The target is a bacterial BON domain-containing protein.

Target sequence: MYTAALAAPVEARNSSVPADEDLENLQIRLEAVLGSYVREIRLLRRQDGLVLQGRARSFYAKQLAQTVLRRLCEAPVIANEIEVH

Starting nanobody, numbered sequentially along the chain: QVQLQESGGGLVQPGGSLRLSCAASGLTFKNYAMSWYRQAPGKERELVATTFTILGATQYADSVKGRFTISRDNAKNTVSLQMNSLKPEDTAVYYCNLGILDYDESPEYWGQGTQVTVSS

A model of the two together, with the target as the first chain:
């Protein structure tokens, strides 16, 4: 359902943030592309964008994950919480 | 053994352009990131741009967005950095970097660097 932007700028509350069903499909697509590089990938929906989580062994894999997500989804990535070990 | 060879540095006036190239030899991995870093005298080395083999993804430092373009030639294992609208602040040694994209192995390789000087 489309929600009016009552507490934030219109651009920050637009409909680009995926609904739960679309988010699950996006997560499946991310796992298909990134599974050899990033483990335990998870997307969390927030009102103003997406939070990306997972585990990686390099900074480059962490940055790749964010870059791929931005190519697959118009919603802003507001946090990259992938842990680099 | 992976080895990286940079070229294309030089002296240029403000507002000018240069194109850096980095050729990789000994590369047997299919998925990697190639990056340009730079280091000005007395400063820490900083990331300038990265390109990934996966989806051709790229990213740039804010200070170079709109002025620099990273590109890769898959057939030659070569990455280039087109630098336009150069400023004196871009003066630095530019280093090529290659990072292997793999969860189990993540080795990293560096070139020798090429000097870029932007001066009147």
């Amino acid at each position: 359902m489309y929600t009016a932007a009552l507490a934030a700028p219109v651009e920050a509350r637009n409909s680009s943030v995926p609904a739960d069903e679309d988010l699950e499909n996006l997560q499946i697509r991310l796992e298909a592309v990134l599974g050899s590089y990033v483990r335990e990938i998870r997307l969390l929906r927030r009102q103003d964008g997406l939070v990306l989580q997972g585990r990686a062994r390099s900074f480059y894999a962490k940055q790749l994950a964010q870059t791929v997500l931005r190519r697959l989804c118009e919603a802003p990535v507001i946090a990259n919480e992938i842990e680099v070990h | 053994q992976v080895q990286l060879q940079e070229s294309g540095g030089g002296l240029v006036q403000p507002g000018g352009s240069l194109r850096l190239s980095c050729a990789a030899s000994g590369l047997t991995f299919k998925n990697y990131a190639m990056s340009w870093y730079r280091q000005a005298p007395g400063k820490e080395r900083e990331l300038v741009a990265t390109t990934f083999t996966i989806l051709g993804a790229t990213q740039y430092a804010d200070s170079v967005k709109g002025r620099f373009t990273i590109s890769r030639d898959n057939a030659k294992n070569t990455v280039s950095l087109q630098m336009n609208s150069l400023k004196p602040e871009d003066t630095a040694v530019y280093y090529c970097n290659l990072g292997i994209l793999d969860y189990d192995e993540s080795p990293e390789y560096w070139g020798q660097g090429t000097q870029v000087t932007v001066s009147s």

Every structure here, and every gain, loss or tie, is estimated by computation rather than measured.

Problem: What does F52L, in the binder's CDR2, do to the starting design?

Solution: It comes out behind in the prediction. The binder's Phe52 rests against Tyr60, Gln63 and Leu64 on a target helix, and with leucine there the complex cannot be modelled reliably. Leucine is also hydrophobic, so the loss suggests that the ring's breadth and flatness matter. The starting design remains the incumbent, the best so far.

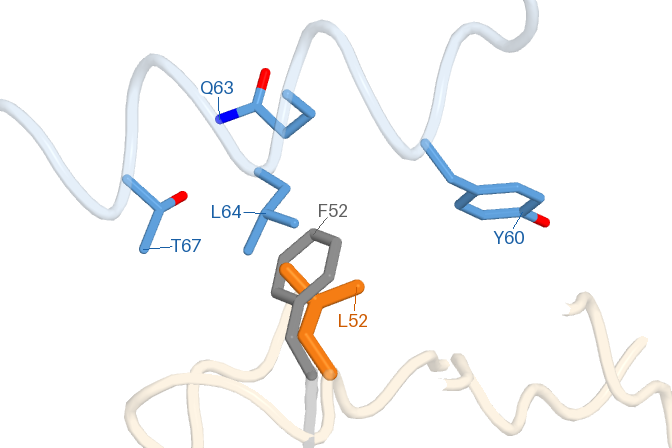
F52L beside the target's Tyr60, Gln63 and Leu64, with the old side chain gray, the new one orange and target residues blue. Only one of the repeated predictions is pictured each time, with dashes for its possible hydrogen bonds; some don't hold up in repeat predictions, and the text doesn't count them.

Problem: How does A57W, further along CDR2, compare with the incumbent?

Solution: The prediction puts it behind. The binder's Ala57 touches the target's Thr67, while the tryptophan variant has no dependable placement on the target. A rigid double ring may be too bulky to lie against this stretch of helix.

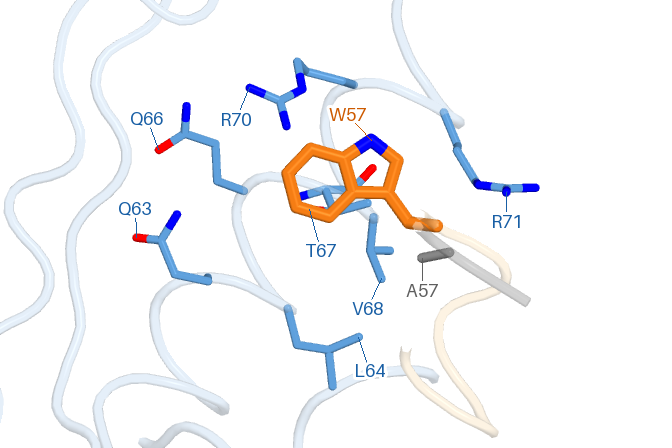
A57W laid onto the earlier pose, near the target's Thr67, Val68 and Arg71.

Problem: What happens when F52S is combined with Y103E in CDR3?

Solution: The pair comes out behind, and how it sits on the target is uncertain. Besides Phe52, it removes the binder's Tyr103, which lies against the target's loop residues Tyr37, Arg39, Ala56 and Arg57 and forms a backbone-to-backbone hydrogen bond with Ser36. Glutamate might seem a match for the arginines, but with both rings gone at once, neither edit can be judged separately.

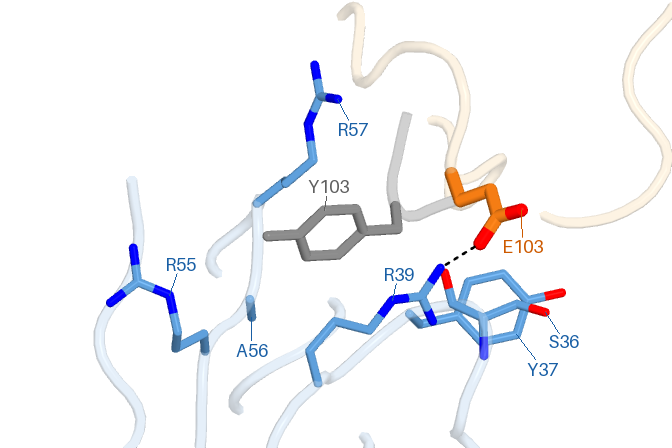
Y103E among the target's Ser36, Tyr37, Arg39, Ala56 and Arg57.

Problem: How does F52N fare on its own?

Solution: This edit falls behind in the prediction, again without a trustworthy model of the complex. Asparagine is small and polar, and probably cannot cover the target's Tyr60, Gln63 and Leu64 as phenylalanine does. Together with the leucine and serine variants, it points to a need for the ring at binder position 52.

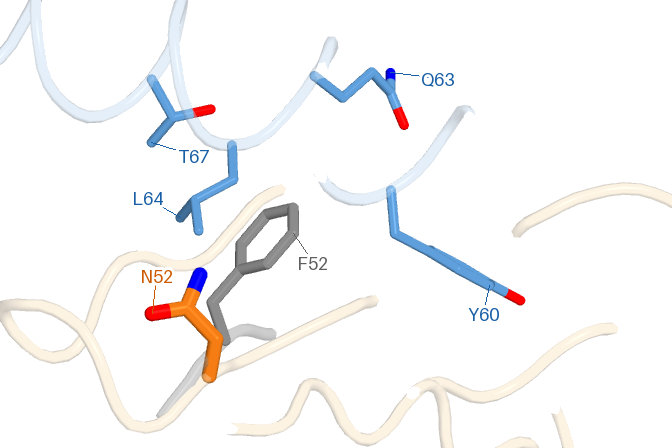
F52N facing the target's Tyr60, Gln63 and Leu64.

Problem: What is the effect of G99S in CDR3?

Solution: It comes out about level with the incumbent. The binder's Gly99 only grazes the target's Tyr60, whereas serine settles against it. Meanwhile the binder's Leu101 loses contact with the target's Leu64, so the gain and loss may cancel. Gly99 stays.

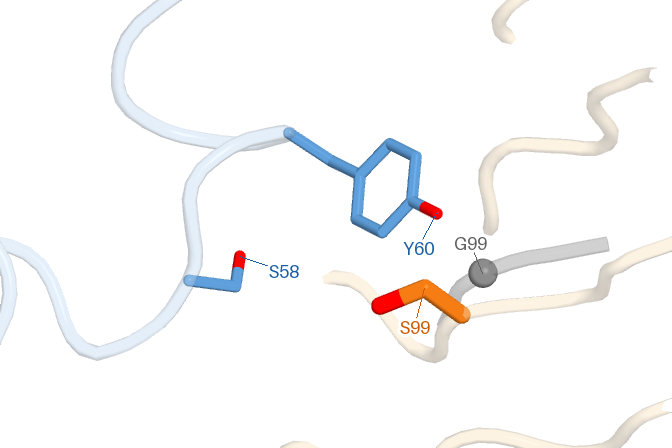
G99S next to the target's Ser58 and Tyr60.

Problem: Where does P107Y, also in CDR3, leave the design?

Solution: Far ahead in the prediction, making it the new incumbent. Neither proline nor tyrosine keeps a steady contact with the target, so direct contacts do not explain the gain. Elsewhere, the binder's Ser35 now touches and hydrogen-bonds to the target's Tyr60, and its Ser106 meets the target's Arg57. The binder's Ala57 loosens from the target's Thr67, and its Gln59 loses a hydrogen bond to the target's Gln63. Removing proline's backbone restraint may let CDR3 settle differently.

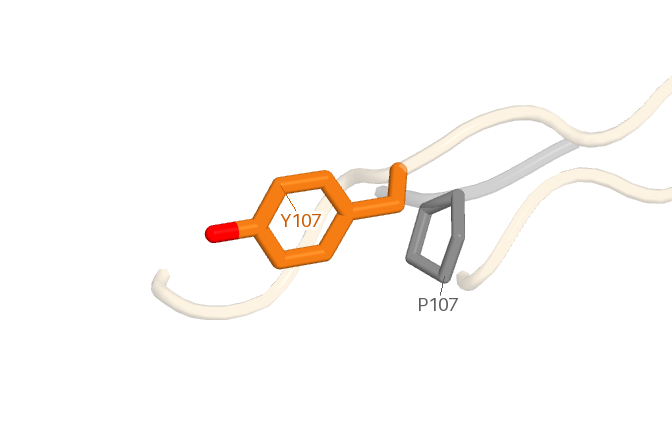
P107Y, with no target residue near enough to be drawn.

Problem: With Tyr107 in place, what does G99A do?

Solution: The prediction is roughly a tie, and the edit is not kept. Alanine makes fuller contact with the target's Tyr60 than glycine does, and the binder's Glu108 gains a hydrogen bond to that tyrosine. However, the binder's Ser35 and Thr50 lose their hold on it. A small side chain here seems merely to redistribute contacts around the ring.

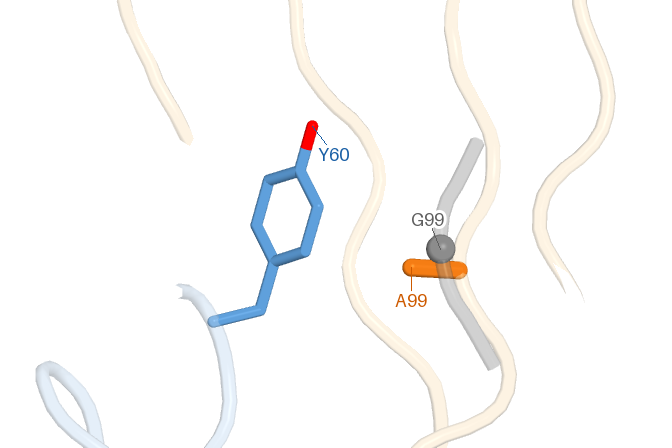
G99A beside the target's Tyr60.

Problem: How do I54V and A57L perform together in CDR2?

Solution: They come out ahead, and both pass into the incumbent. The binder's Val54 keeps isoleucine's contacts with the target's Tyr37 and Leu64. Where Ala57 only brushed the target's Thr67 and Arg71, Leu57 lies against both and against Val68, though the binder's Glu108 slips off the target's Tyr60. Better hydrophobic coverage of the helix is a plausible reason, but this trial cannot divide the credit between the edits.

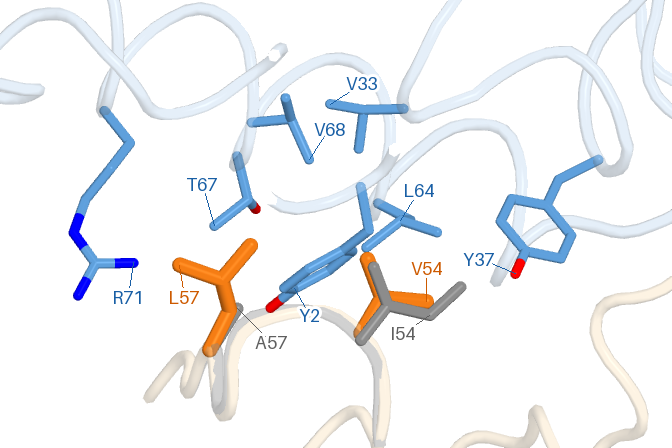
I54V and A57L, with the old binder laid onto the new pose, near the target's Tyr37, Leu64, Thr67, Val68 and Arg71.

Problem: What follows from L55R, between those two CDR2 positions?

Solution: The variant lands behind in the prediction. The binder's Leu55 lightly touches the target's Val33, Val68 and Arg71, and arginine keeps only the faint contact with Val33. The binder's Gln59 also loses a hydrogen bond to the target's Thr67. A positive charge probably suits neither the valines nor the like charge of Arg71.

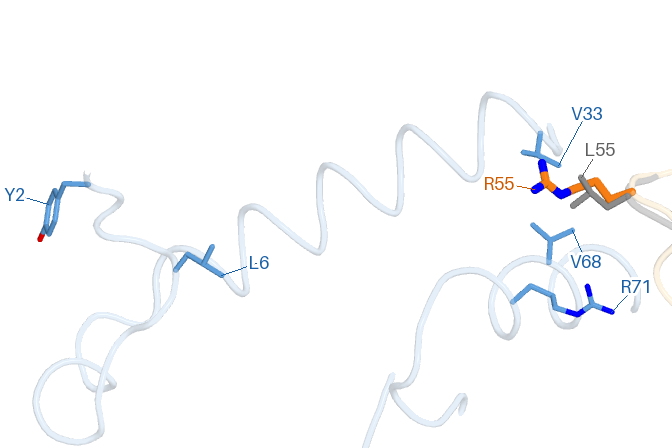
L55R near the target's Val33, Val68 and Arg71.

Problem: How does the CDR3 edit S106E compare with the incumbent?

Solution: It comes out behind. The binder's Ser106 rests on the target's Arg57, and glutamate keeps that contact while adding a salt bridge. The contacts therefore do not account for the loss. One possibility is that the charge pair fails to repay the cost of shedding water and fixing a long side chain in place.

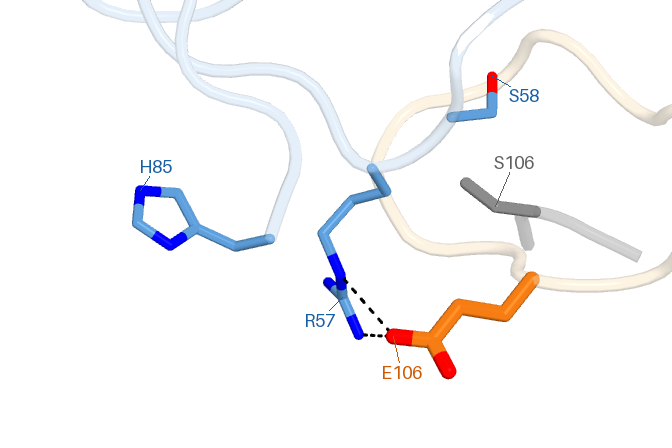
S106E alongside the target's Arg57, Ser58 and His85.

Problem: What do N31V in CDR1 and Y103Q in CDR3 do as a pair?

Solution: They put the design far behind in the prediction. In the incumbent, the binder's Asn31 touches and hydrogen-bonds to the target's Tyr37, while its Tyr103 spans the target's loops from Ser36 to Arg57. The variant yields no reliable arrangement. Valine lacks asparagine's hydrogen-bonding amide and glutamine lacks tyrosine's ring, so either edit, or both, could be responsible.

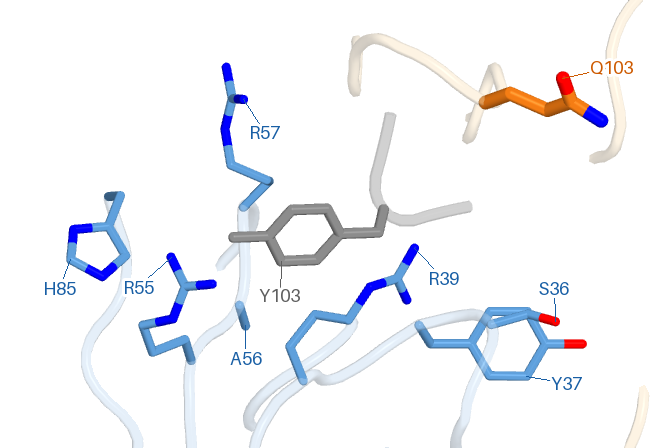
Y103Q laid onto the earlier pose, among the target's Ser36, Tyr37, Arg39 and Arg57.

Problem: What difference does S106T make?

Solution: The two designs come out about even, and serine stays. Threonine touches the target's Arg57 just as serine does, although the binder's framework Tyr37 loses its hydrogen bond to the target's Tyr60. Set beside the glutamate result, this suggests that a small, neutral side chain is enough at position 106.

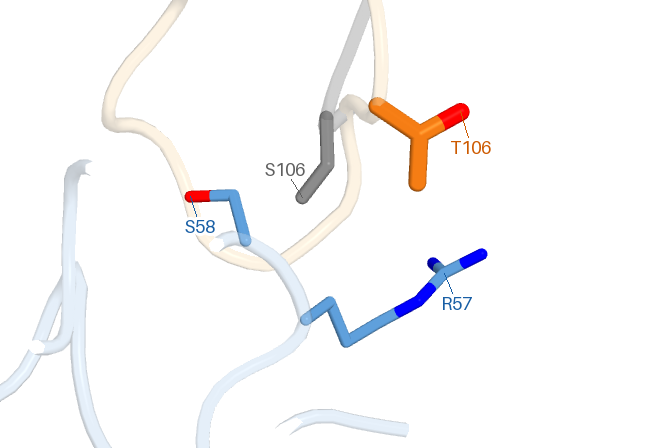
S106T next to the target's Arg57 and Ser58.

Problem: How does the design respond to A33F in CDR1?

Solution: It drops far behind in the prediction. The binder's Ala33 sits against the target's Tyr60, but with phenylalanine the binder shifts and the new ring meets the target's Arg71 instead. The binder's Ser35, Phe52 and Leu57 lose contact with the target's Tyr60, Gln63 and Arg71, respectively. The space beside Tyr60 appears too tight for a ring.

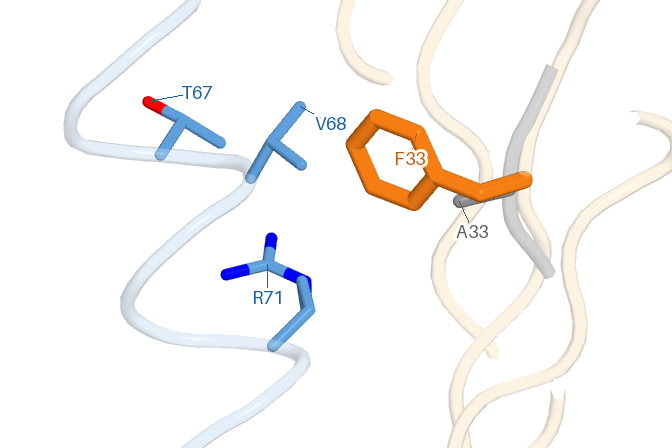
A33F, with the old binder laid onto the new pose, near the target's Thr67, Val68 and Arg71.

Problem: What is the result of L101V in CDR3?

Solution: Valine comes out behind leucine. Both touch the target's Tyr37, Tyr60 and Leu64, so the list of partners does not reveal the difference. The shorter side chain may simply fill this hydrophobic patch less completely.

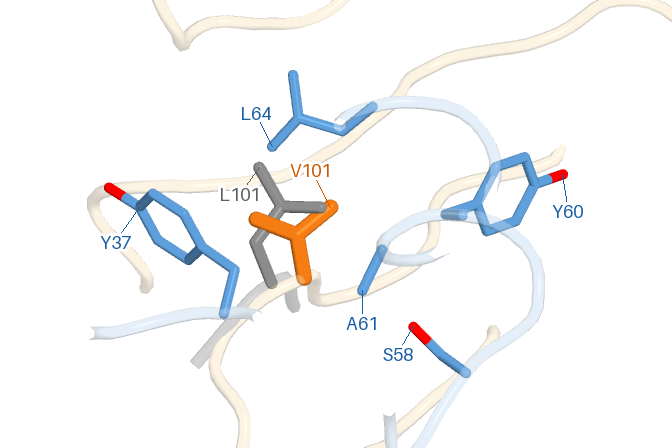
L101V among the target's Tyr37, Tyr60 and Leu64.

Problem: What happens when L57A is paired with the CDR3 edit D102S?

Solution: The prediction places the pair far behind. The binder's Leu57 covers the target's Thr67, Val68 and Arg71, while alanine only skims Thr67 and Arg71. At binder position 102, aspartate and serine both graze the target's Ser36 and Tyr37, and serine also brushes Arg57. The binder's Tyr103 and Glu108 gain hydrogen bonds, and its Ser35 stops packing against the target's Tyr60. Lost helix coverage is a likely cost, though D102S may contribute.

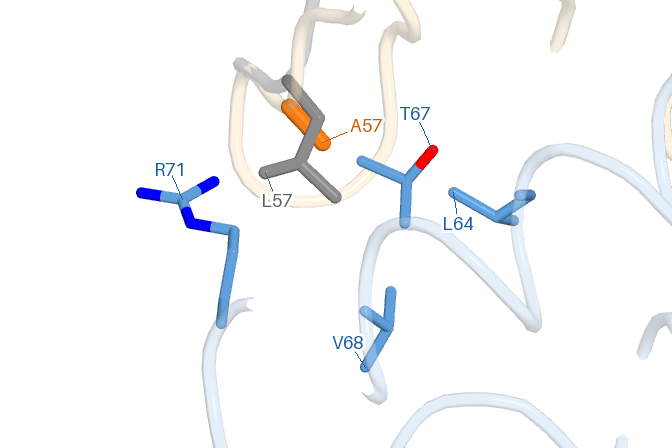
L57A facing the target's Thr67, Val68 and Arg71.

Problem: How does A33V fare in CDR1?

Solution: It comes out far behind. Valine still touches the target's Tyr60, but the binder's Ser35 loses its packing there and the binder's Tyr37 its hydrogen bond. The backbone bond from the binder's Tyr103 to the target's Ser36 also goes, and new contacts from the binder's Phe52 and Glu108 do not compensate. As with phenylalanine, anything larger than alanine seems to disturb the fit.

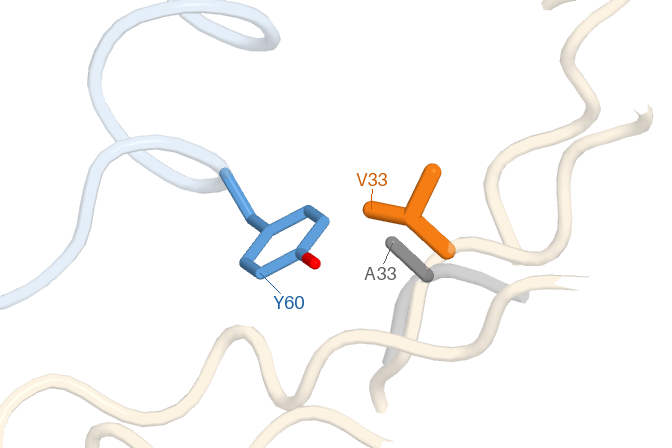
A33V beside the target's Tyr60.

Problem: What does G99L do to the incumbent?

Solution: The variant finishes far behind in the prediction. The binder shifts, and Leu99 meets the target's Arg71 rather than Tyr60, which glycine grazes. The binder's Ala33 and Ser35 leave that tyrosine, and its Asn31 loses the hydrogen bond to the target's Tyr37. Since serine and alanine are tolerated here, leucine probably exceeds the available room.

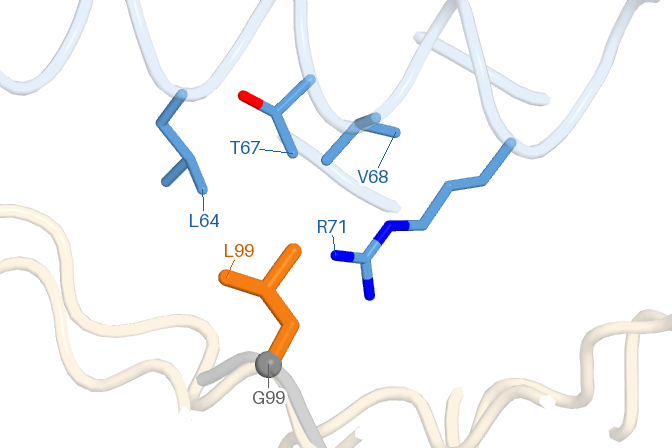
G99L, with the old binder laid onto the new pose, near the target's Leu64, Thr67, Val68 and Arg71.

Problem: Where does the CDR1 edit S35A place the design?

Solution: Ahead in the prediction, and it becomes the incumbent. The binder's Ser35 both touches and hydrogen-bonds to the target's Tyr60, while alanine keeps only the packing. The binder's Tyr37 and Asn97 also offer that tyrosine hydrogen bonds, so the serine hydroxyl may be redundant, and a methyl group is cheaper to bury.

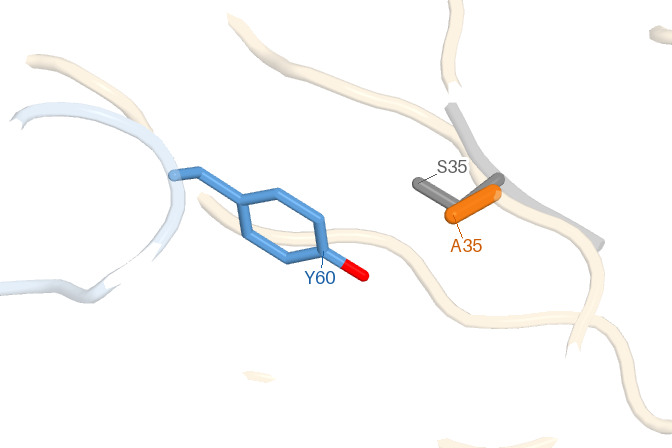
S35A against the target's Tyr60.

Problem: How does L57Y compare with this incumbent?

Solution: It comes out behind. Tyrosine keeps leucine's contacts with the target's Thr67 and Arg71 but misses Val68. The binder's Leu47 and Leu101 also lose the target's Phe59 and Leu64, respectively. As the tryptophan variant hints too, a rigid ring seems to fit this helix less well than a medium-sized aliphatic side chain.

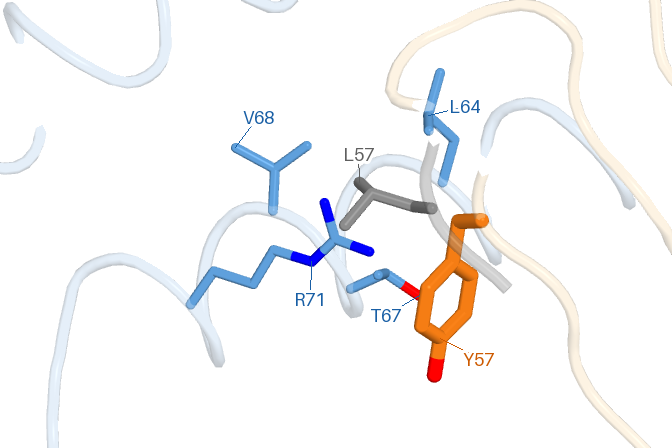
L57Y near the target's Thr67, Val68 and Arg71.

The best design overall carries S35A, I54V, A57L and P107Y. It comes out far ahead of the start in the prediction, with a confidently modelled interface.

Final sequence: QVQLQESGGGLVQPGGSLRLSCAASGLTFKNYAMAWYRQAPGKERELVATTFTVLGLTQYADSVKGRFTISRDNAKNTVSLQMNSLKPEDTAVYYCNLGILDYDESYEYWGQGTQVTVSS

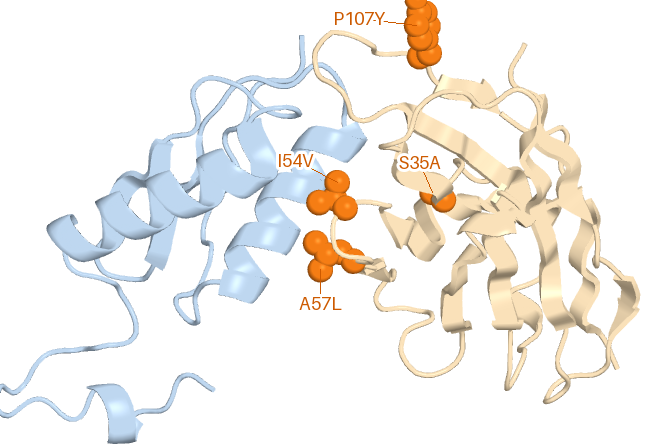
The final complex, with the target pale blue, the binder pale orange and side chains that differ from the start as orange spheres.

The predictions favor a binder that closely surrounds the target's Tyr60. On the binder, that means alanine at 33 and 35, glycine or another small residue at 99, and hydrogen bonds from Tyr37 and Asn97. Phe52 supplies a ring against the target's Tyr60, Gln63 and Leu64, while the binder's Leu101 and Val54 cover the patch around the target's Tyr37 and Leu64. Further along the helix, the target's Thr67, Val68 and Arg71 are best served by leucine at binder position 57, among the residues tried.

At the target's loops, the favored design keeps Asn31 and Tyr103, though these are only ever changed alongside other edits. It also has a salt bridge from its Asp104 to the target's Arg39, and a small neutral residue at 106. Tyrosine is strongly preferred to proline at binder position 107, apparently for indirect reasons.

The predictions argue against bulk at binder positions 33 and 99, rings at 57, losing the ring at 52, shortening Leu101, and placing arginine at 55 or glutamate at 106. An extra hydrogen bond or salt bridge does not by itself make a better predicted design against this target, where close fit appears to count for more.